The target is a Roadblock/LAMTOR2 domain-containing protein from Desulfurobacterium, and the sequence here may represent just one of its domains. The site is formed mostly by loops, with some strand and helix, and mixes acidic side chains with hydrophobic ones. The binder is a nanobody, and residues are numbered sequentially along each chain, without an antibody numbering scheme. All structures and binding effects are model predictions, so experiments could show something different.

Target sequence: MKEVLKNLAEESKEIKALAIVDEEGLIIAEYSKPNLNFDIEEMASLIITPALRLSEAFTDVNKEENLEEMVAFLTDNIVILYKLAYETYLVAVLEKTPLYGKARFIVKKNLVTLRETL

Starting nanobody: EVQLVESGGGVVQPGGSLRLSCAASGSTFSILVSAWYRQAPGKQRELVALIYDKGHIISADSVKGRFTISRVNAKDTVYLQMNSLRPEDTALYYCYMRVLIGGRKKNYWGQGTLVTVSS

Structure prediction before any mutation:
Amino acid sequence: MKEVLKNLAEESKEIKALAIVDEEGLIIAEYSKPNLNFDIEEMASLIITPALRLSEAFTDVNKEENLEEMVAFLTDNIVILYKLAYETYLVAVLEKTPLYGKARFIVKKNLVTLRETL
Amino acid sequence: EVQLVESGGGVVQPGGSLRLSCAASGSTFSILVSAWYRQAPGKQRELVALIYDKGHIISADSVKGRFTISRVNAKDTVYLQMNSLRPEDTALYYCYMRVLIGGRKKNYWGQGTLVTVSS
Repeated sequence: MKEVLKNLAEESKEIKALAIVDEEGLIIAEYSKPNLNFDIEEMASLIITPALRLSEAFTDVNKEENLEEMVAFLTDNIVILYKLAYETYLVAVLEKTPLYGKARFIVKKNLVTLRETL
Repeated sequence: EVQLVESGGGVVQPGGSLRLSCAASGSTFSILVSAWYRQAPGKQRELVALIYDKGHIISADSVKGRFTISRVNAKDTVYLQMNSLRPEDTALYYCYMRVLIGGRKKNYWGQGTLVTVSS
């Protein structure tokens, strides 16, 4: 699990950190590149709560409508949350650059592999 | 209100075994998730093993094949069987549970039980 996160993060310069968390933001596995000015556990906790509330709002109206991806464009970072399995989520923190789409693609193409490690 | 009590920590030689126990007690509740976390001095807390109410288990790569999480629902107790212990397994081990109580999800942590692996 951690080794899969490390390999994924090293496919792209733009990926700063990755975490697999549960619905409460509890870290299941993480990998962070060196010399970051943030804590991935803190970032994951910040995005998981609003993401779950957003998902719940849509599910309350249509039980088949569930959140699959949420993207936050911040001043210095792009934070993406993906639903995995077993009420777990991937949080990816990316560089704020024009190349974020390539990094997002790399993360997204590896979601099947990540789900298999759960 | 729920209280978690860990036991079973101690000092053991490399290659040895320990079994940790965590018992939950309190108001009427049902356990949704049980887990063991550990924290070594100067390191971040990390997941060791987790078990869902439906029986699915997630374990850290560093302990796969050596540690086994299990639960006895009738006793509201989760266990961690630790085999082939190494000095790097030395840590304070915390029990964690997410429960459903009064229709709400609540998270509880134990106080920790110390495991020391040394010659």

In the starting complex, the nanobody's Tyr37, Tyr96 and Trp109 gather around target Leu26, and its Leu47 rests on target Ile28. In CDR2, Tyr52 and His56 meet target Tyr86, while His56 and Ile58 lie against target Leu118. In CDR3, Arg98 pairs with target Asp22 and Glu23, and Lys105 with Glu23. Each candidate is made from the parent, the best design up to that point, and compared with it. Substitutions are always in the nanobody.

The first candidate has tryptophan in place of Tyr96, a CDR3 residue that lies against target Leu26. The predicted change in binding is a large decrease, and the starting design remains the parent. The model finds no dependable placement for the nanobody, so there are no new contacts to inspect. The larger indole may not fit among the side chains already surrounding Leu26.

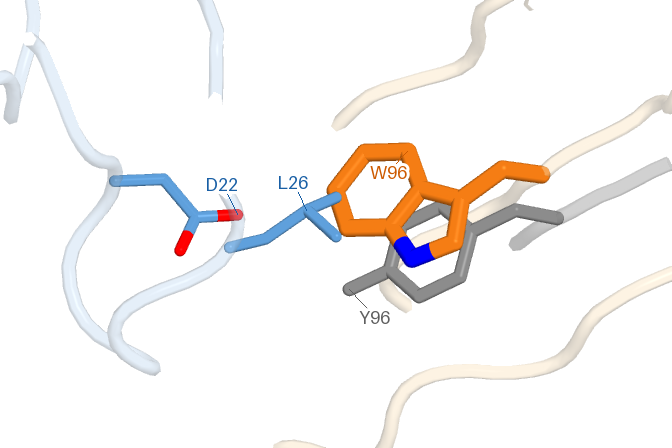
Tryptophan in place of Tyr96 near target Asp22 and Leu26, with the old side chain gray, the new one orange and target residues blue. Each close-up shows one of several predicted models, with close polar atoms joined by dashes; only those that persist from model to model count as bonds in the text.

Next comes glutamine in place of Asn107, a CDR3 residue that only grazes target Glu24. Here predicted binding gets better, and the candidate becomes the parent. Gln107 also makes little contact with Glu24, but the nanobody's Lys105 gains a salt bridge to that residue. The benefit may therefore be indirect, with the longer amide letting the loop present its lysine more favorably.

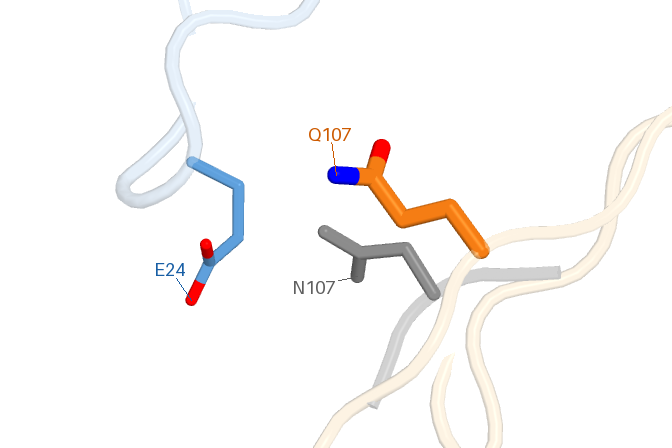
Glutamine in place of Asn107, beside target Glu24.

The following candidate puts methionine in place of Leu50, a CDR2 residue in faint contact with target Leu26. It is expected to fall short of the parent in binding and is set aside. Met50 holds no lasting contact with the target. Some packing appears elsewhere, but Ile58 leaves target Ile28 and Lys105 loses its bridge to target Glu24. A long, flexible chain may support its neighbors less well than a compact, branched one.

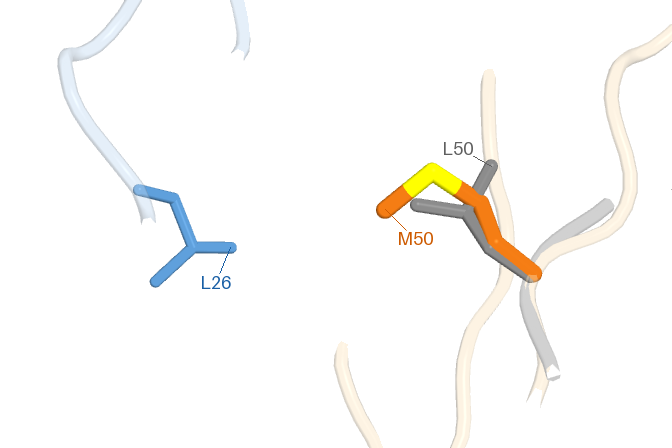
Methionine in place of Leu50, near target Leu26.

Two substitutions then come together: glutamate in place of His56, which rests on target Tyr86 from CDR2, and phenylalanine in place of Tyr96, which rests on target Leu26. The computed effect is a decrease in binding, and neither is kept. Phe96 preserves the Leu26 contact, whereas Glu56 settles on nothing. Ile58 also loses target Leu118, and Arg98 its salt bridge to target Glu23. A carboxylate seems a poor substitute for a ring near an acidic surface, though the pair cannot be separated here.

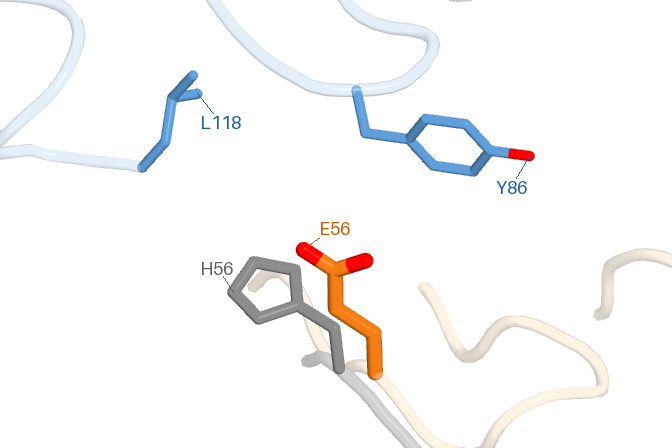
Glutamate in place of His56, with target Tyr86 and Leu118.

Another pair, both in CDR2, is phenylalanine in place of Tyr52 and tyrosine in place of Ile58. In the parent, Tyr52 hydrogen-bonds to the backbone of target Tyr86, and Ile58 sits against target Ile28 and Leu118. With these changes, modelled binding gets much worse, and the parent stands. No reliable complex emerges. The missing hydroxyl at 52, the added bulk at 58, or both could be responsible.

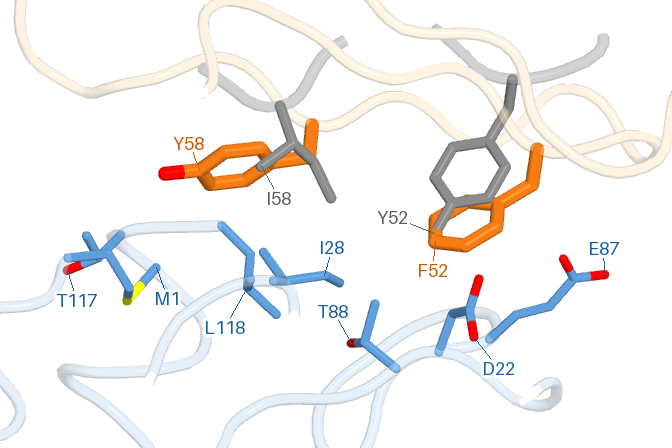
Phenylalanine in place of Tyr52 and tyrosine in place of Ile58, with target residues including Asp22, Ile28, Thr88 and Leu118.

In CDR3, a candidate carries tyrosine in place of Arg98, which forms salt bridges with target Asp22 and Glu23 and leans on Glu24. This variant is expected to bind far less well than the parent and is dropped. Its position on the target is uncertain. The likely cause is that a rigid, neutral ring replaces a flexible cation in the middle of an acidic cluster.

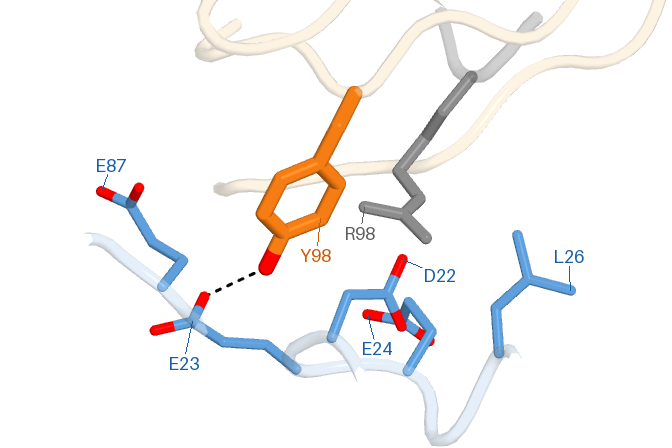
Tyrosine in place of Arg98, facing the target loop that carries Asp22, Glu23, Glu24 and Leu26.

Phenylalanine in place of Tyr52 now appears alone, removing the hydroxyl from the residue that hydrogen-bonds to the backbone of target Tyr86. The predicted change is a decrease in binding, so the parent is unchanged. Phe52 packs against Tyr86 instead, and although several other residues gain packing, Lys105 loses its bridge to target Glu24. A ring here may need its polar anchor to sit well. The milder loss suggests that Tyr58 added to the damage in the earlier pair.

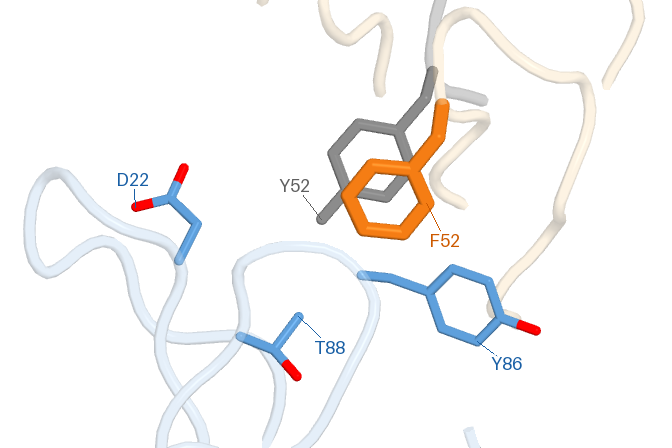
Phenylalanine in place of Tyr52, with target Asp22, Tyr86 and Thr88.

The next substitution is serine in place of Leu50, the residue just within reach of target Leu26. Binding is predicted to get worse, and serine is not kept. Ser50 has no persistent target contact. Despite a few gains elsewhere, Tyr37 loses its hydrogen bond to the backbone of target Ile27, Ile58 leaves target Ile28, and Arg98 stops packing on target Glu24. These scattered losses suggest that hydrophobic bulk at 50 helps organize the binding face.

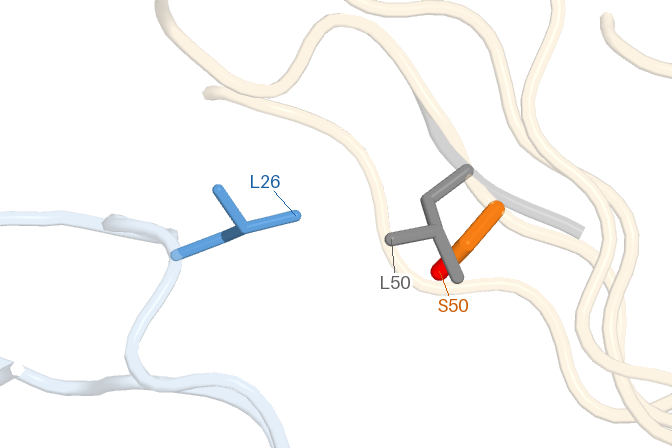
Serine in place of Leu50, near target Leu26.

Returning to position 52, a candidate has proline in place of Tyr52, the partner of the target's Tyr86 backbone. It is expected to fall well below the parent in binding and is discarded. The model cannot dock it convincingly. Proline has little reach and restricts the backbone, so it may distort CDR2 as well as giving up the contact.

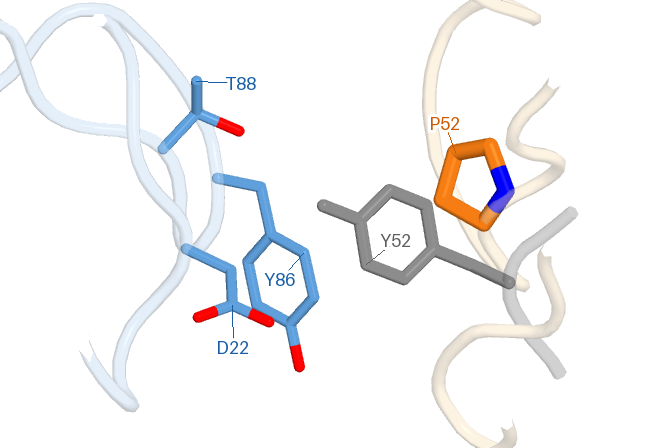
Proline in place of Tyr52, with target Asp22, Tyr86 and Thr88.

Arginine in place of Ile58 is then combined with glutamate in place of Arg98. The isoleucine covers target Ile28 and Leu118, while the original arginine pairs with target Asp22 and Glu23. The computed result is a large decrease in binding, and both are rejected. No trustworthy binding geometry remains. Either change could do this, since one brings charge to a hydrophobic patch and the other points an acid at acids.

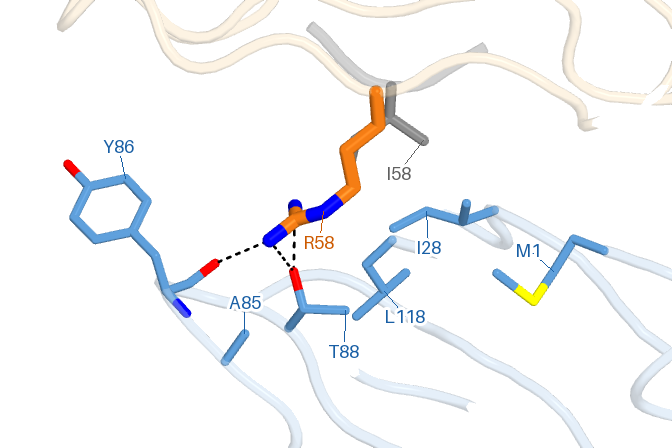
Arginine in place of Ile58, with target residues including Met1, Ile28, Tyr86 and Leu118.

A further candidate joins phenylalanine in place of Tyr52 with leucine in place of Ile58, altering the contacts to the target's Tyr86 backbone and to its Ile28 and Leu118. Predicted binding gets much worse, leaving the parent as it is. The complex is too uncertain to read. Because Phe52 alone costs less, leucine appears to contribute in this setting, perhaps because its branching differs from isoleucine's.

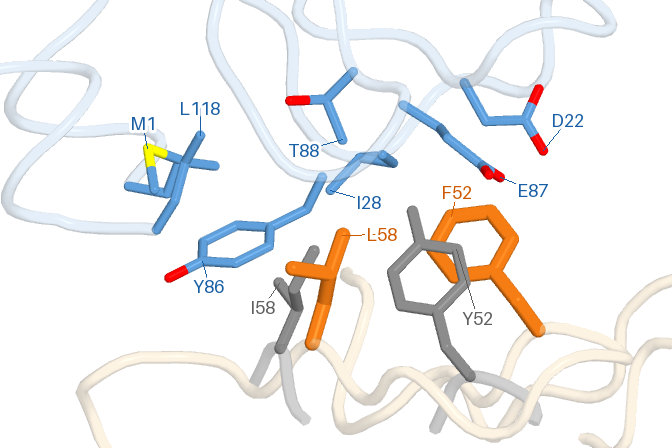
Phenylalanine in place of Tyr52 and leucine in place of Ile58, with target residues including Asp22, Ile28, Tyr86 and Leu118.

Next are arginine in place of Ser59, a CDR2 residue that brushes target Met1, and asparagine in place of Arg98, the partner of target Asp22 and Glu23. Given both, the variant is expected to trail the parent in binding, and it is not retained. Arg59 finds no stable partner, Asn98 only skims target Glu24, and Lys105 loses its bridge to Glu24. The missing charge pairs are a plausible cause, although Arg59 may share the blame.

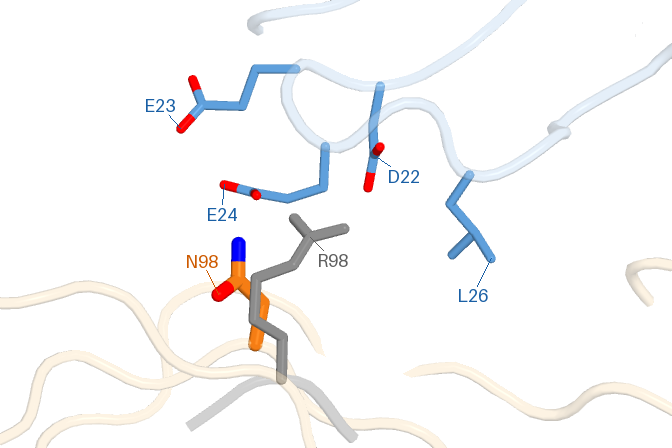
Asparagine in place of Arg98, with target Asp22, Glu23, Glu24 and Leu26.

Isoleucine in place of Leu50 changes the branching of the side chain at the edge of target Leu26. The predicted change in binding is an increase, and this becomes the parent, carrying Gln107 and Ile50. Contact with Leu26 stays marginal, but Tyr52 gains a hydrogen bond to target Asp22. Isoleucine keeps the hydrophobic volume and suits strand geometry, so it may help by positioning CDR2.

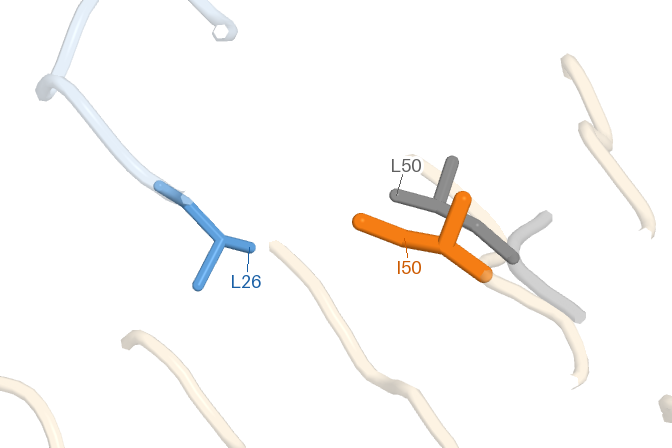
Isoleucine in place of Leu50, near target Leu26.

From this parent comes histidine in place of Arg98, which still bridges to target Asp22 and Glu23 and lies against Glu24. Modelled binding gets far worse, and arginine stays. The model offers no credible arrangement of the two proteins. Histidine is shorter and mostly uncharged at neutral pH. Asparagine at least allowed a defined complex, so ring shape may add to the cost of losing the charge.

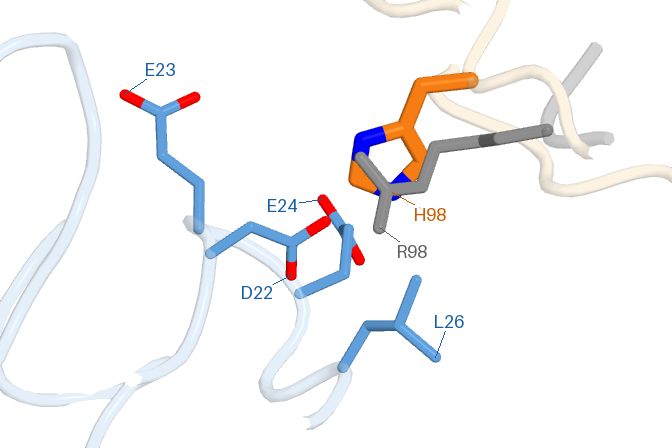
Histidine in place of Arg98, with target Asp22, Glu23, Glu24 and Leu26.

Another candidate has valine in place of Ile58, which in the current parent packs against target Met1. It is expected to bind less well than the parent and is set aside. Val58 contacts target Leu118 instead, and Tyr52 loses its hydrogen bond to target Asp22. Even one carbon less may be enough to shift how CDR2 sits on this patch.

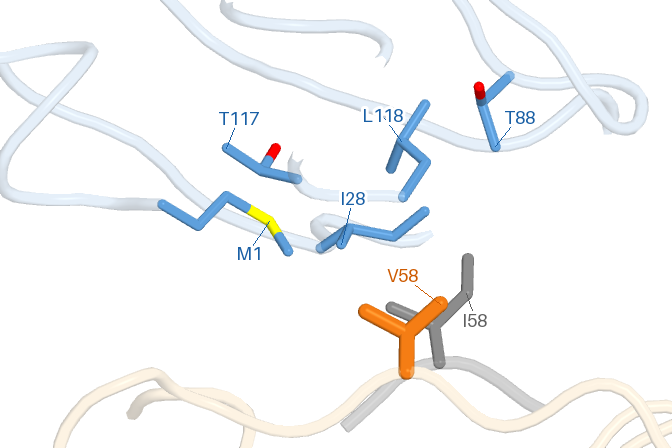
Valine in place of Ile58, with target residues including Met1, Ile28 and Leu118.

Leucine in place of Tyr52 is then paired with phenylalanine in place of Tyr96. Tyr52 now packs against and hydrogen-bonds to target Asp22, and Tyr96 rests on target Leu26. The computed change is a large increase in binding, and both substitutions pass into the new parent. Phe96 keeps the Leu26 contact, while Leu52 lightly touches target Asp22, Ile28, Tyr86 and Thr88. The nanobody's Asp53 moves near target Glu23, a pairing of like charges. These contacts do not explain the gain, and neither substitution is tested alone. A better overall fit is possible, and a hydrogen bond from 52 is evidently dispensable in this combination.

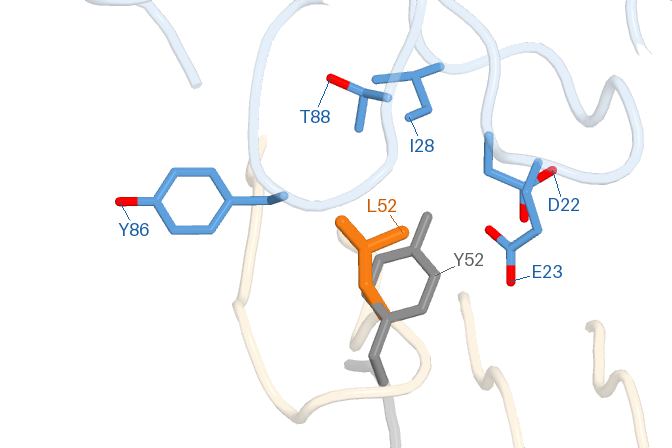
Leucine in place of Tyr52, with target Asp22, Glu23, Ile28, Tyr86 and Thr88.

The next candidate combines glycine in place of Ile50 with arginine in place of Ser59, residues that lightly touch target Leu26 and Met1, respectively. Predicted binding gets worse, and the parent is kept. Gly50 makes no sustained contact, and Arg59 stays at the fringe of Met1. Lost support at 50 would fit the serine result, but the arginine's part is unresolved.

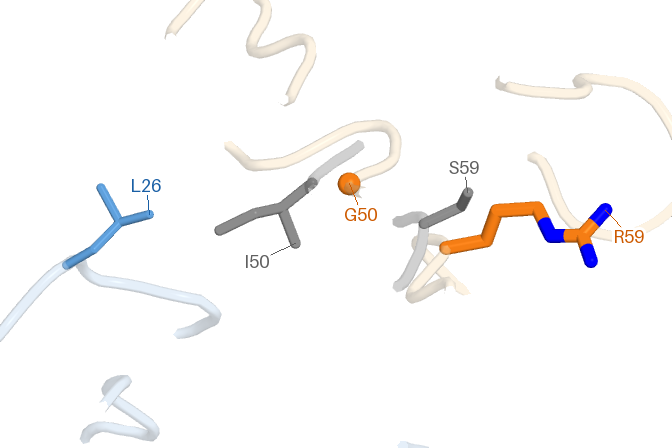
Glycine in place of Ile50 and arginine in place of Ser59, with target Leu26.

The best design overall carries Ile50, Leu52, Phe96 and Gln107. It is predicted to bind far better than the starting nanobody, and its interface is modelled with confidence.

Final nanobody: EVQLVESGGGVVQPGGSLRLSCAASGSTFSILVSAWYRQAPGKQRELVAIILDKGHIISADSVKGRFTISRVNAKDTVYLQMNSLRPEDTALYYCFMRVLIGGRKKQYWGQGTLVTVSS

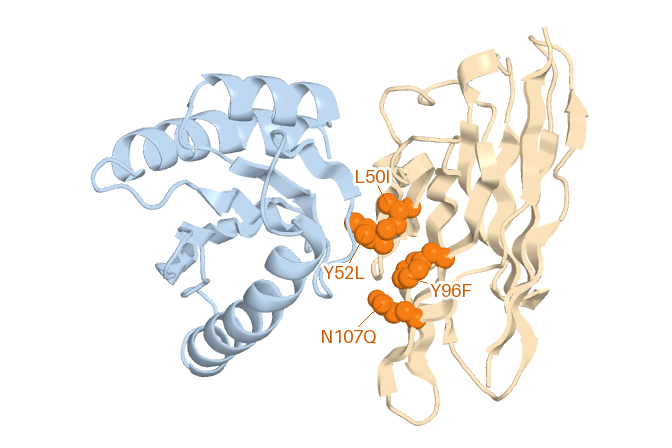
The whole final complex, with the target pale blue, the nanobody pale orange and the side chains that differ from the start as orange spheres.

For this target, the predictions favor close hydrophobic packing bordered by positive charge. Target Leu26 is covered by the nanobody's Tyr37 and Phe96, with Tyr37 also bonding to the target's Ile27 backbone. The nanobody's Leu47 meets target Ile28, its Ile58 spans Met1, Ile28 and Leu118, its His56 rests on Tyr86, and its Asp61 bonds to the Met1 backbone. Among the charges, Arg98 pairs with target Asp22 and Lys105 with Glu24. Arg45 and Lys54, neither of them varied, pair with target Glu41 and Glu87.

The favored choices are arginine at 98, isoleucine at both 50 and 58, glutamine at 107, and leucine at 52 together with phenylalanine at 96. The predictions argue against rings at 98, tryptophan at 96, proline or phenylalanine at 52, and small or long, flexible side chains at 50. New acids at 56 or 98 and arginine at 59 also appear unfavorable, though they occur only in pairs. Positions that hardly touch the target deserve attention too, since substitutions at 50 and 107 improve predicted binding, apparently through their neighbors.